Side-chain changes in a nanobody modelled against a DUF1878 protein

This site asks a binder to cover greasy helical surface while also meeting a run of acidic side chains, which are costly to pull out of water without a partner. The target is a DUF1878 domain-containing protein from Bacilli, possibly a single domain of it, and the binder is a 115-residue nanobody. All structures and binding outcomes here come from prediction, and none is measured.

Target sequence: MLRLKSEELITLLYHLSIMRKPFKKGIKKKHSKAEVKDFVATYQSILDKLEEVDQEAELHEINLENDEIELLRSFLPWYIGELEAEINEEQQQGLDILKTINHMLLIPA

Starting nanobody: EVQLVESGGGLVQAGESLRLSCAASGSKGIIRSMGWYRQPPGKQREGVAAIIYQIAADYAESVKGRFAISKANAKNTVYLQMNSLRPEDTAVYYCKVETRRGDYWGQGTQVTVSS

This is the structural model for those sequences.
């Protein structure tokens, strides 16, 4: 169970959305066609869940499956590292939010 | 059903400014982007500016530095500030809202810039 404030949800959704194509391209280099298809489906399922929320709510409960959680646990530390290398001051708040979400994923329920 | 309320536009001289407004209502889910496209006389509709997931502004190269898109205090409302207008900015400007369920277009607002 991932509990996100509206700002956190939008930040995660934005970054996953812009990285959808780069993610697919990257995993194609290391994985079989069948594995790539599964990872892309898992990634898309996360996007779909984030977009299905009630935008009027201030707190969102996102029920992620185990494979979705594992995908995020693999993706976020890598992505945060990439952003730290290149991010400007305008994107610092987004970076801090992603770090908070990453910590949420590491905490046992 | 998403409904769009557009305002602004009109006739101005080159170098002057205008501000367009677009307010979306009726969307239950997340709005992916809000912004403007324009259709100059006799030409294809082209993108102008958009706010993506309320986070990032994106601009056509021809308007960078002159136009600014911003989020208003009112819910699901954006402004397009158009400064240093040129005759080539003359067009019908359409608000566009993108959602997971589909895209929605405004009726269009005429902007005419005379030399």
């Amino acid at each position: 169970m991932l509990r996100l404030k509206s700002e956190e949800l939008i930040t995660l959704l934005y970054h996953l959305s812009i990285m959808r194509k780069p993610f697919k391209k990257g995993i194609k280099k290391k994985h079989s066609k069948a594995e790539v298809k599964d990872f892309v489906a898992t990634y898309q399922s996360i996007l779909d869940k984030l977009e299905e929320v009630d935008q009027e709510a201030e707190l969102h409960e996102i029920n992620l499956e185990n494979d979705e959680i594992e995908l995020l646990r693999s993706f976020l530390p890598w992505y945060i590292g990439e952003l730290e290398a290149e991010i400007n001051e305008e994107q610092q708040q987004g970076l801090d939010i992603l770090k908070t979400i990453n910590h949420m994923l590491l905490i046992p329920a | 059903e998403v409904q769009l309320v557009e305002s602004g536009g009109g006739l101005v001289q080159a170098g002057e400014s205008l501000r367009l407004s677009c307010a979306a209502s009726g969307s239950k889910g997340i709005i992916r982007s809000m912004g403007w496209y324009r259709q100059p006389p006799g030409k294809q509709r082209e993108g102008v500016a958009a706010i993506i997931y309320q986070i990032a502004a994106d601009y056509a190269e021809s308007v960078k530095g002159r136009f600014a898109i911003s989020k208003a205090n009112a819910k699901n409302t954006v402004y397009l500030q158009m400064n240093s207008l040129r005759p080539e900015d003359t067009a019908v400007y359409y608000c566009k809202v993108e959602t997971r369920r589909g895209d929605y277009w405004g009726q269009g607002t005429q902007v005419t810039v005379s030399s």

Numbering runs sequentially along each chain, not by an antibody scheme. Changes are always in the binder, and each mutant is compared with the parent, the best design so far.

At the start, binder Ile30 in CDR1 and Ile52, Tyr53, Ile55 and Ala56 in CDR2 cover a patch formed by target Leu9, Ile10, Leu13, Tyr14, Ser17 and Val53. Binder Ser27 and Lys28 hydrogen-bond through the backbone to Gln55 in a target loop. Binder Arg32, framework Lys75 and CDR3 Arg100 face the target's acids.

Computed Arg32Ile with Ile55Thr against the parent: strongly negative for binding. The mutant has no reliable pose. Arg32 had formed a salt bridge with target Glu51, which isoleucine cannot do, and threonine brings a hydroxyl to where Ile55 lay against target Ile10 and Tyr14. Either could be responsible.

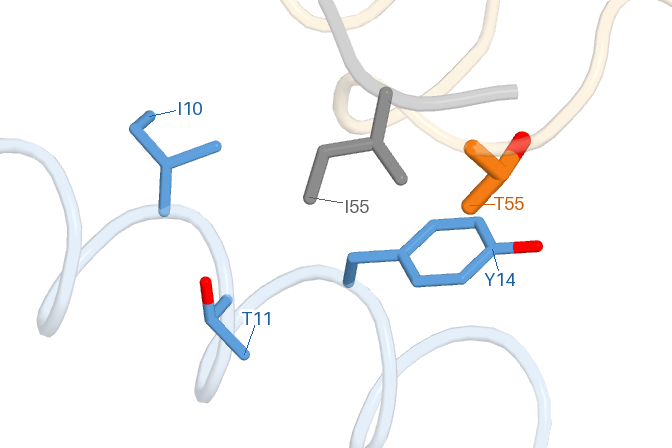
Ile55Thr laid onto the parent's pose near target Ile10, Thr11 and Tyr14, with the old side chain gray, the new one orange and target residues blue. Dashes in these pictures mark polar contacts in a single prediction; only those that persist from model to model count as bonds in the text.

The Ile55Val and Ala56Phe changes seem to hurt predicted binding. Valine, one carbon shorter, only grazes target Ile10 and leaves Tyr14, while Phe56 lies against Tyr14 as alanine did. Binder Ser27 and Lys28 lose their bonds to target Gln55, and new contacts elsewhere apparently fail to compensate.

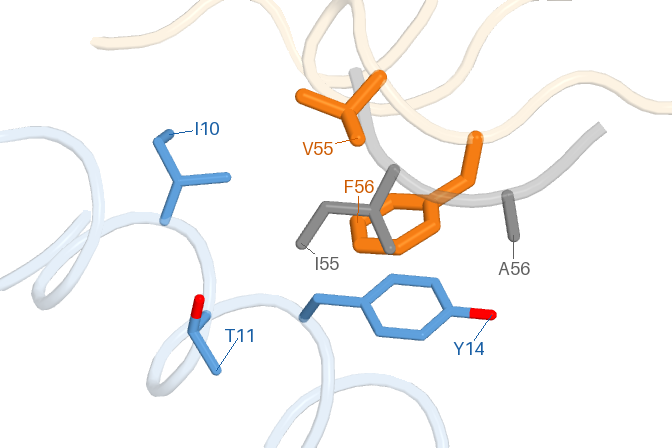
Ile55Val and Ala56Phe beside target Ile10, Thr11 and Tyr14.

Gly29Arg with Tyr53Asn is probably a far worse binder, by prediction, and no dependable pose emerges. Tyr53 in the parent covers target Leu13, Tyr14 and Ser17 and hydrogen-bonds to Ser17 and Glu51. Asparagine likely lacks the reach for that, though arginine may also crowd the spot where Gly29 skimmed the target.

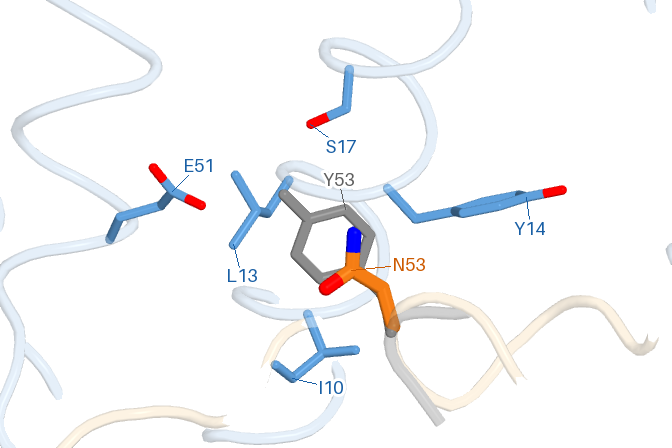
Tyr53Asn laid onto the parent's pose among target Leu13, Tyr14, Ser17 and Glu51.

Modelled binding, given Arg32Ala and Ile55Met, drops sharply. The mutant cannot be placed with confidence. Methionine keeps position 55 nonpolar but trades a branched shape for a flexible one, and the bridge from Arg32 to target Glu51 is again removed, so the two effects remain entangled.

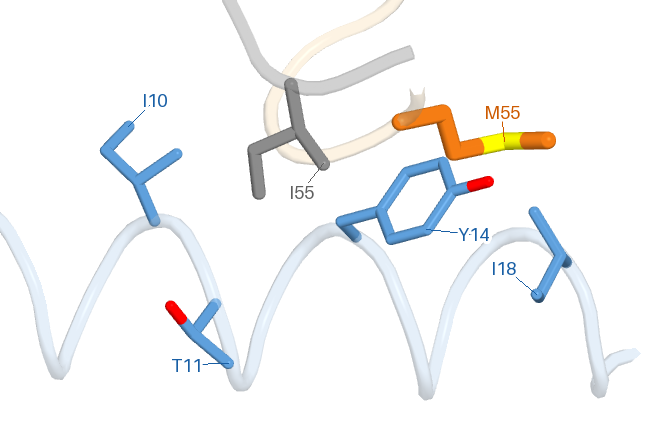
Ile55Met laid onto the parent's pose near target Ile10, Thr11, Tyr14 and Ile18.

For Lys28Pro with Tyr53Asp, predicted binding deteriorates greatly relative to the parent. No convincing pose remains. Proline lacks an amide hydrogen and could disrupt the backbone pairing of position 28 with target Gln55. Aspartate removes the ring and puts negative charge near target Glu51.

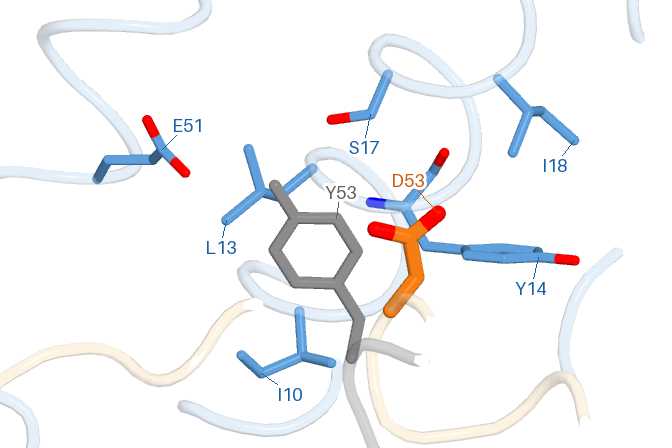
Tyr53Asp laid onto the parent's pose among target Leu13, Tyr14, Ser17 and Glu51.

Computed Lys28Arg with Gly29His against the parent: positive for binding. Arg28 keeps the backbone bond to target Gln55 and adds a salt bridge to Asp54, plausibly because its longer, broader head reaches the carboxylate. His29 only brushes Gln55, and binder Ile30 slips off target Leu13. The bridge is the visible gain, though neither change is isolated. This mutant becomes the parent.

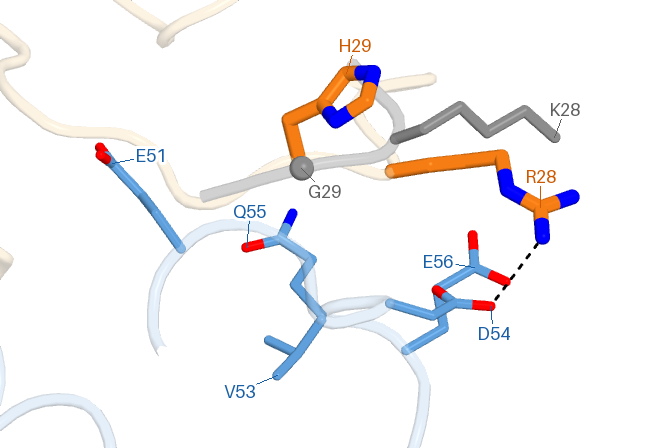
Lys28Arg and Gly29His beside target Val53, Asp54, Gln55 and Glu56.

The His29Gly and Ala56Lys changes seem to weaken modelled binding. Lys56 keeps alanine's contact with target Tyr14. With glycine back, binder Ile30 gains contacts, but Arg28 loses both its Asp54 bridge and its Gln55 bond. This suggests that a side chain at 29 helps hold its neighbour in position.

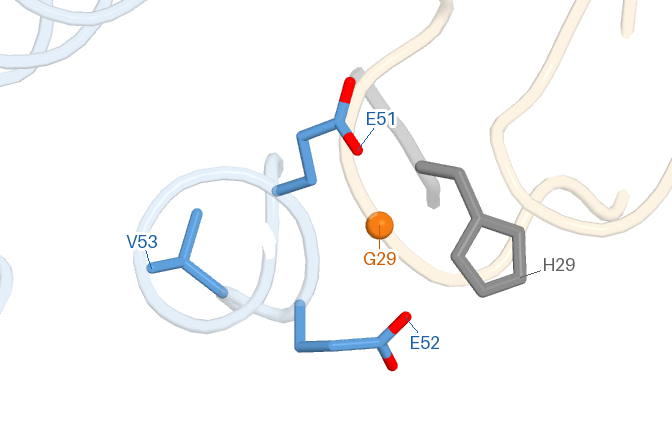
His29Gly near target Glu51, Glu52 and Val53.

Ser27Lys with Arg28Lys is predicted to be a probable step down. Lys27 makes no lasting contact where serine had bonded to target Gln55. Lys28 keeps its backbone bond but loses the bridge to Asp54, so positive charge alone appears insufficient there. A new bond from binder Asn76 to Gln55 does not seem to make up the difference.

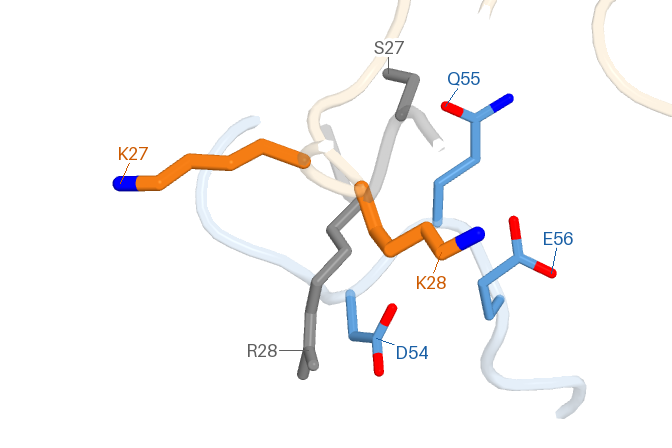
Arg28Lys and Ser27Lys beside target Asp54, Gln55 and Glu56.

Expected binding, given Ile55Phe and Arg100Asn, drops steeply. The pose becomes unreliable. A rigid ring may fit poorly where isoleucine met target Ile10 and Tyr14, and neutral asparagine cannot replace the salt bridge from Arg100 to target Glu52.

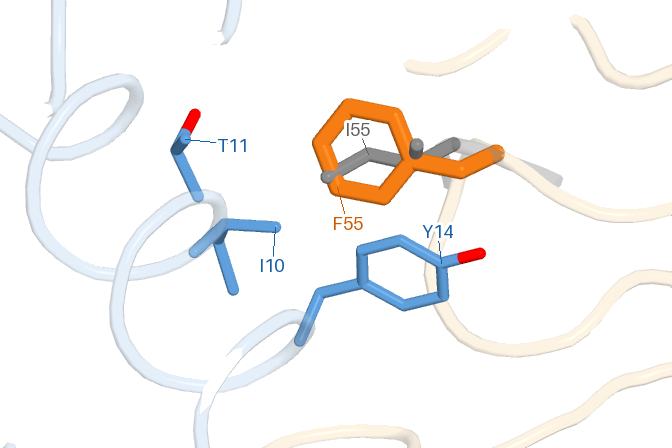
Ile55Phe near target Ile10, Thr11 and Tyr14.

For His29Gln with Ala56Thr, predicted binding is essentially unchanged. Gln29 gains a backbone bond to target Gln55 and Thr56 stays against Tyr14, while binder Tyr53 loses its hydrogen bond to target Glu51. Gains and losses may cancel. The parent is kept.

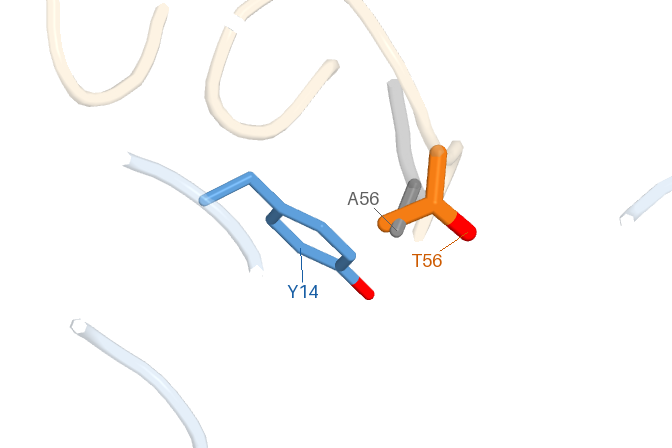
Ala56Thr beside target Tyr14.

Computed Arg28Asn with Ile55Phe against the parent: strongly negative for binding. Again there is no trustworthy pose. Asparagine gives up the charge that paired with target Asp54. Phe55 is common to two such collapses, which makes it a suspect, but each time an arginine is also lost.

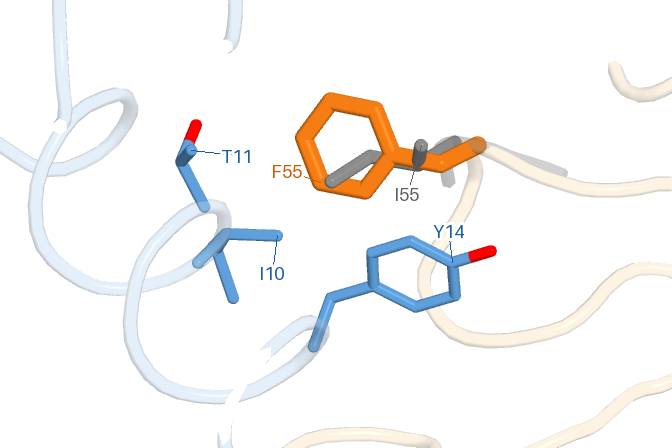
Ile55Phe, from the mutant with Arg28Asn, near target Ile10, Thr11 and Tyr14.

The Ala56Lys and Thr99Gln changes seem to help predicted binding. Lys56 lies against target Tyr14, and position 99 has no steady contact before or after, so the changed residues explain little directly. CDR1 sits more snugly, with Arg28 against target Asp54, His29 bonded to Gln55 and Ile30 against Glu51, although Tyr53 loses its Glu51 bond. The earlier setback with Lys56 may therefore have come from Gly29. Both changes pass to the new parent.

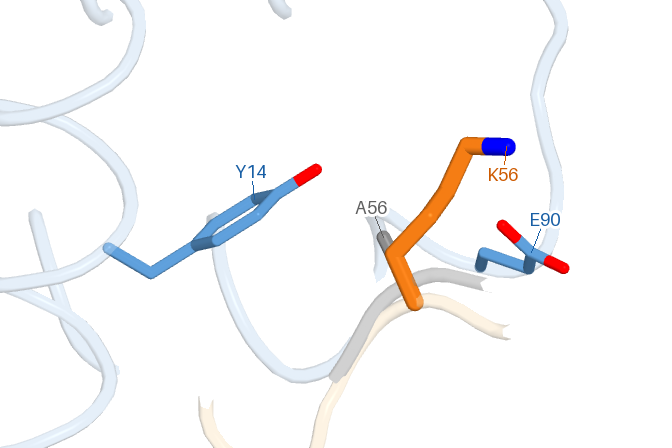
Ala56Lys with target Tyr14 and Glu90.

Ser27Arg with Tyr53Phe is probably a worse binder in the model. Phe53 covers target Leu13, Tyr14 and Ser17 as before, but has no hydroxyl to offer. Arg27, like Lys27 earlier, finds no stable partner. Target Gln55 loses its bonds to binder positions 27 and 29 and pairs with Ile31 and Asn76 instead, so rearrangement of CDR1 may matter as much as the hydroxyl.

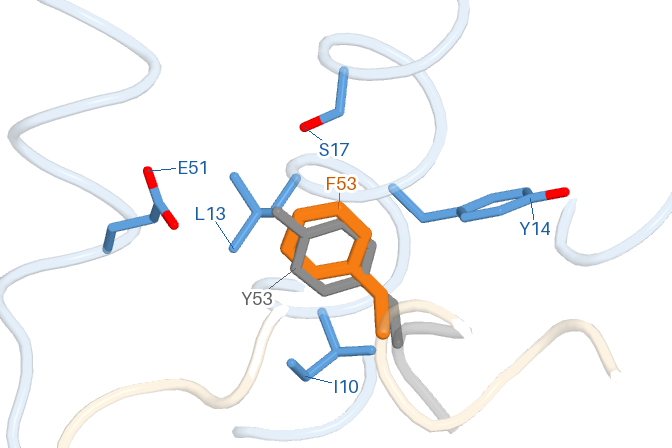
Tyr53Phe among target Leu13, Tyr14, Ser17 and Glu51.

Modelled binding, given Gln54Gly and Arg100Lys, rises. Binder Gln54 had only grazed target Ile10, and glycine makes no steady contact. Lys100 keeps the bridge to target Asp48 and the contact with Glu51, but drops the bridge to Glu52. Fewer contacts do not explain a gain, though glycine might ease the CDR2 turn. This mutant is the new parent.

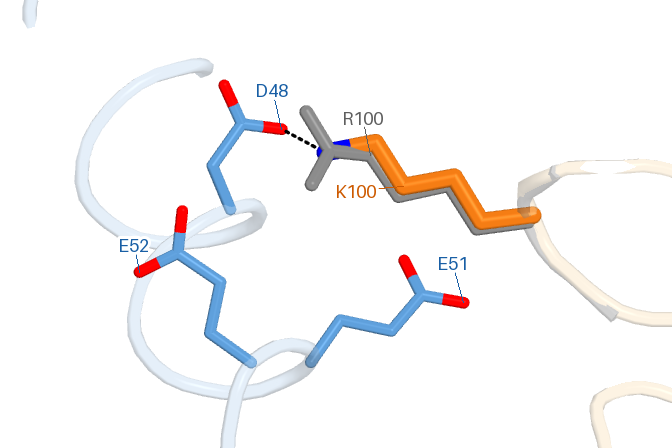
Arg100Lys beside target Asp48, Glu51 and Glu52.

For Ser27Gly with Arg28Ser, predicted binding deteriorates. Gly27 loses the bond to target Gln55. Ser28 keeps its backbone pairing but gives up the Asp54 bridge and arginine's packing against Asp54 and Glu56. A new bridge from binder Lys56 to target Glu90 apparently falls short of replacing them.

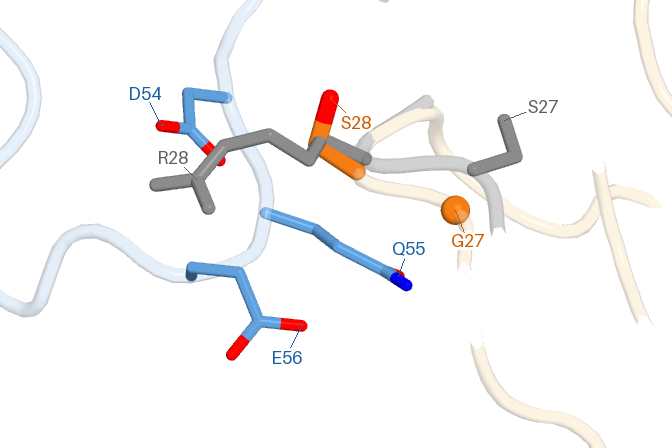
Arg28Ser and Ser27Gly beside target Asp54, Gln55 and Glu56.

Computed Arg28Tyr with His29Ser against the parent: negative for binding. Tyr28 retains the backbone bond to target Gln55 and rests on Glu56, but has no charge for Asp54. Ser29 loses histidine's bond to Gln55. Both losses plausibly contribute.

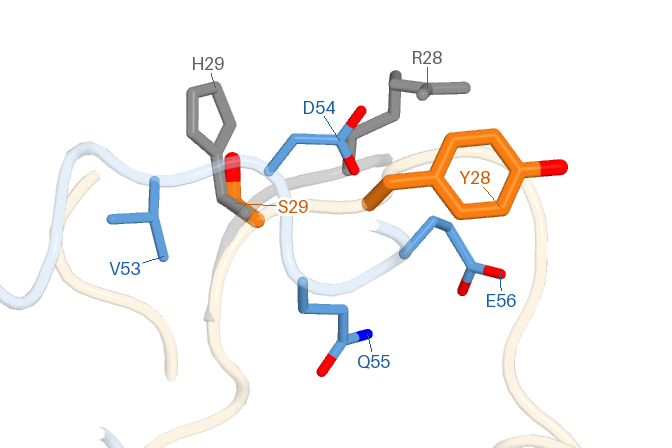
Arg28Tyr and His29Ser beside target Val53, Asp54, Gln55 and Glu56.

The Arg28Tyr and Ile30Tyr changes seem to hurt predicted binding badly. No credible pose is found. Since the previous mutant held a pose with Tyr28, suspicion falls on Tyr30, which is probably too bulky for the space isoleucine fills among target Ile10, Leu13, Glu51 and Val53.

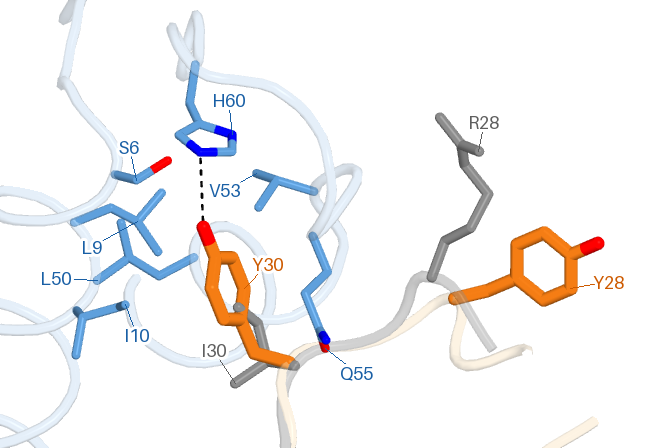
Ile30Tyr and Arg28Tyr near target Leu9, Ile10, Leu50, Val53 and Gln55.

The best design carries Lys28Arg, Gly29His, Gln54Gly, Ala56Lys, Thr99Gln and Arg100Lys. It is predicted to bind far better than the start, with a confidently modelled interface.

Final nanobody: EVQLVESGGGLVQAGESLRLSCAASGSRHIIRSMGWYRQPPGKQREGVAAIIYGIKADYAESVKGRFAISKANAKNTVYLQMNSLRPEDTAVYYCKVEQKRGDYWGQGTQVTVSS

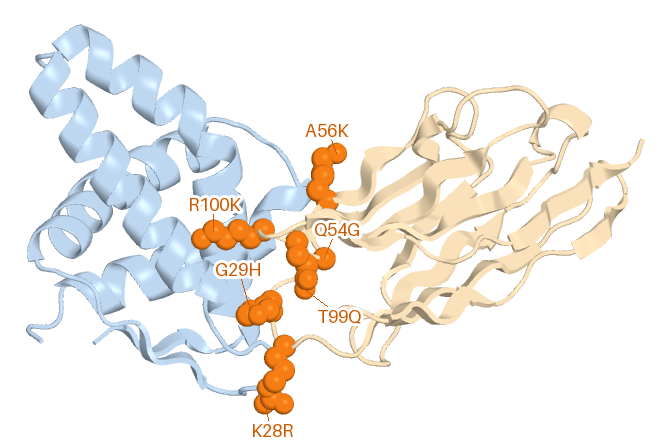
The final complex, with the target pale blue, the binder pale orange and the side chains that differ from the start as orange spheres.

Every mutant carries two changes, so preferences at single positions are inferences. On the helical patch, the predictions favor closely fitted nonpolar side chains: binder Ile30 against target Ile10, Leu13 and Val53, Ile55 against Ile10 and Tyr14, and the ring of Tyr53 across Leu13 and Tyr14, with a hydrogen bond to Ser17. Binder position 56 is more permissive, touching Tyr14 with every side chain tried.

Along the acidic stretch, they favor binder Arg28 for target Asp54, Arg32 for Glu51, Lys100 for Asp48 and the untested Lys75 for Glu56, with Ser27, Arg28 and His29 holding target Gln55 through backbone bonds. They argue against long basic residues at binder position 27, glycine at 29, aromatic bulk at 30 or 55, small polar residues at 53, a shorter or more flexible side chain at 55, and removing the charge at 28, 32 or 100.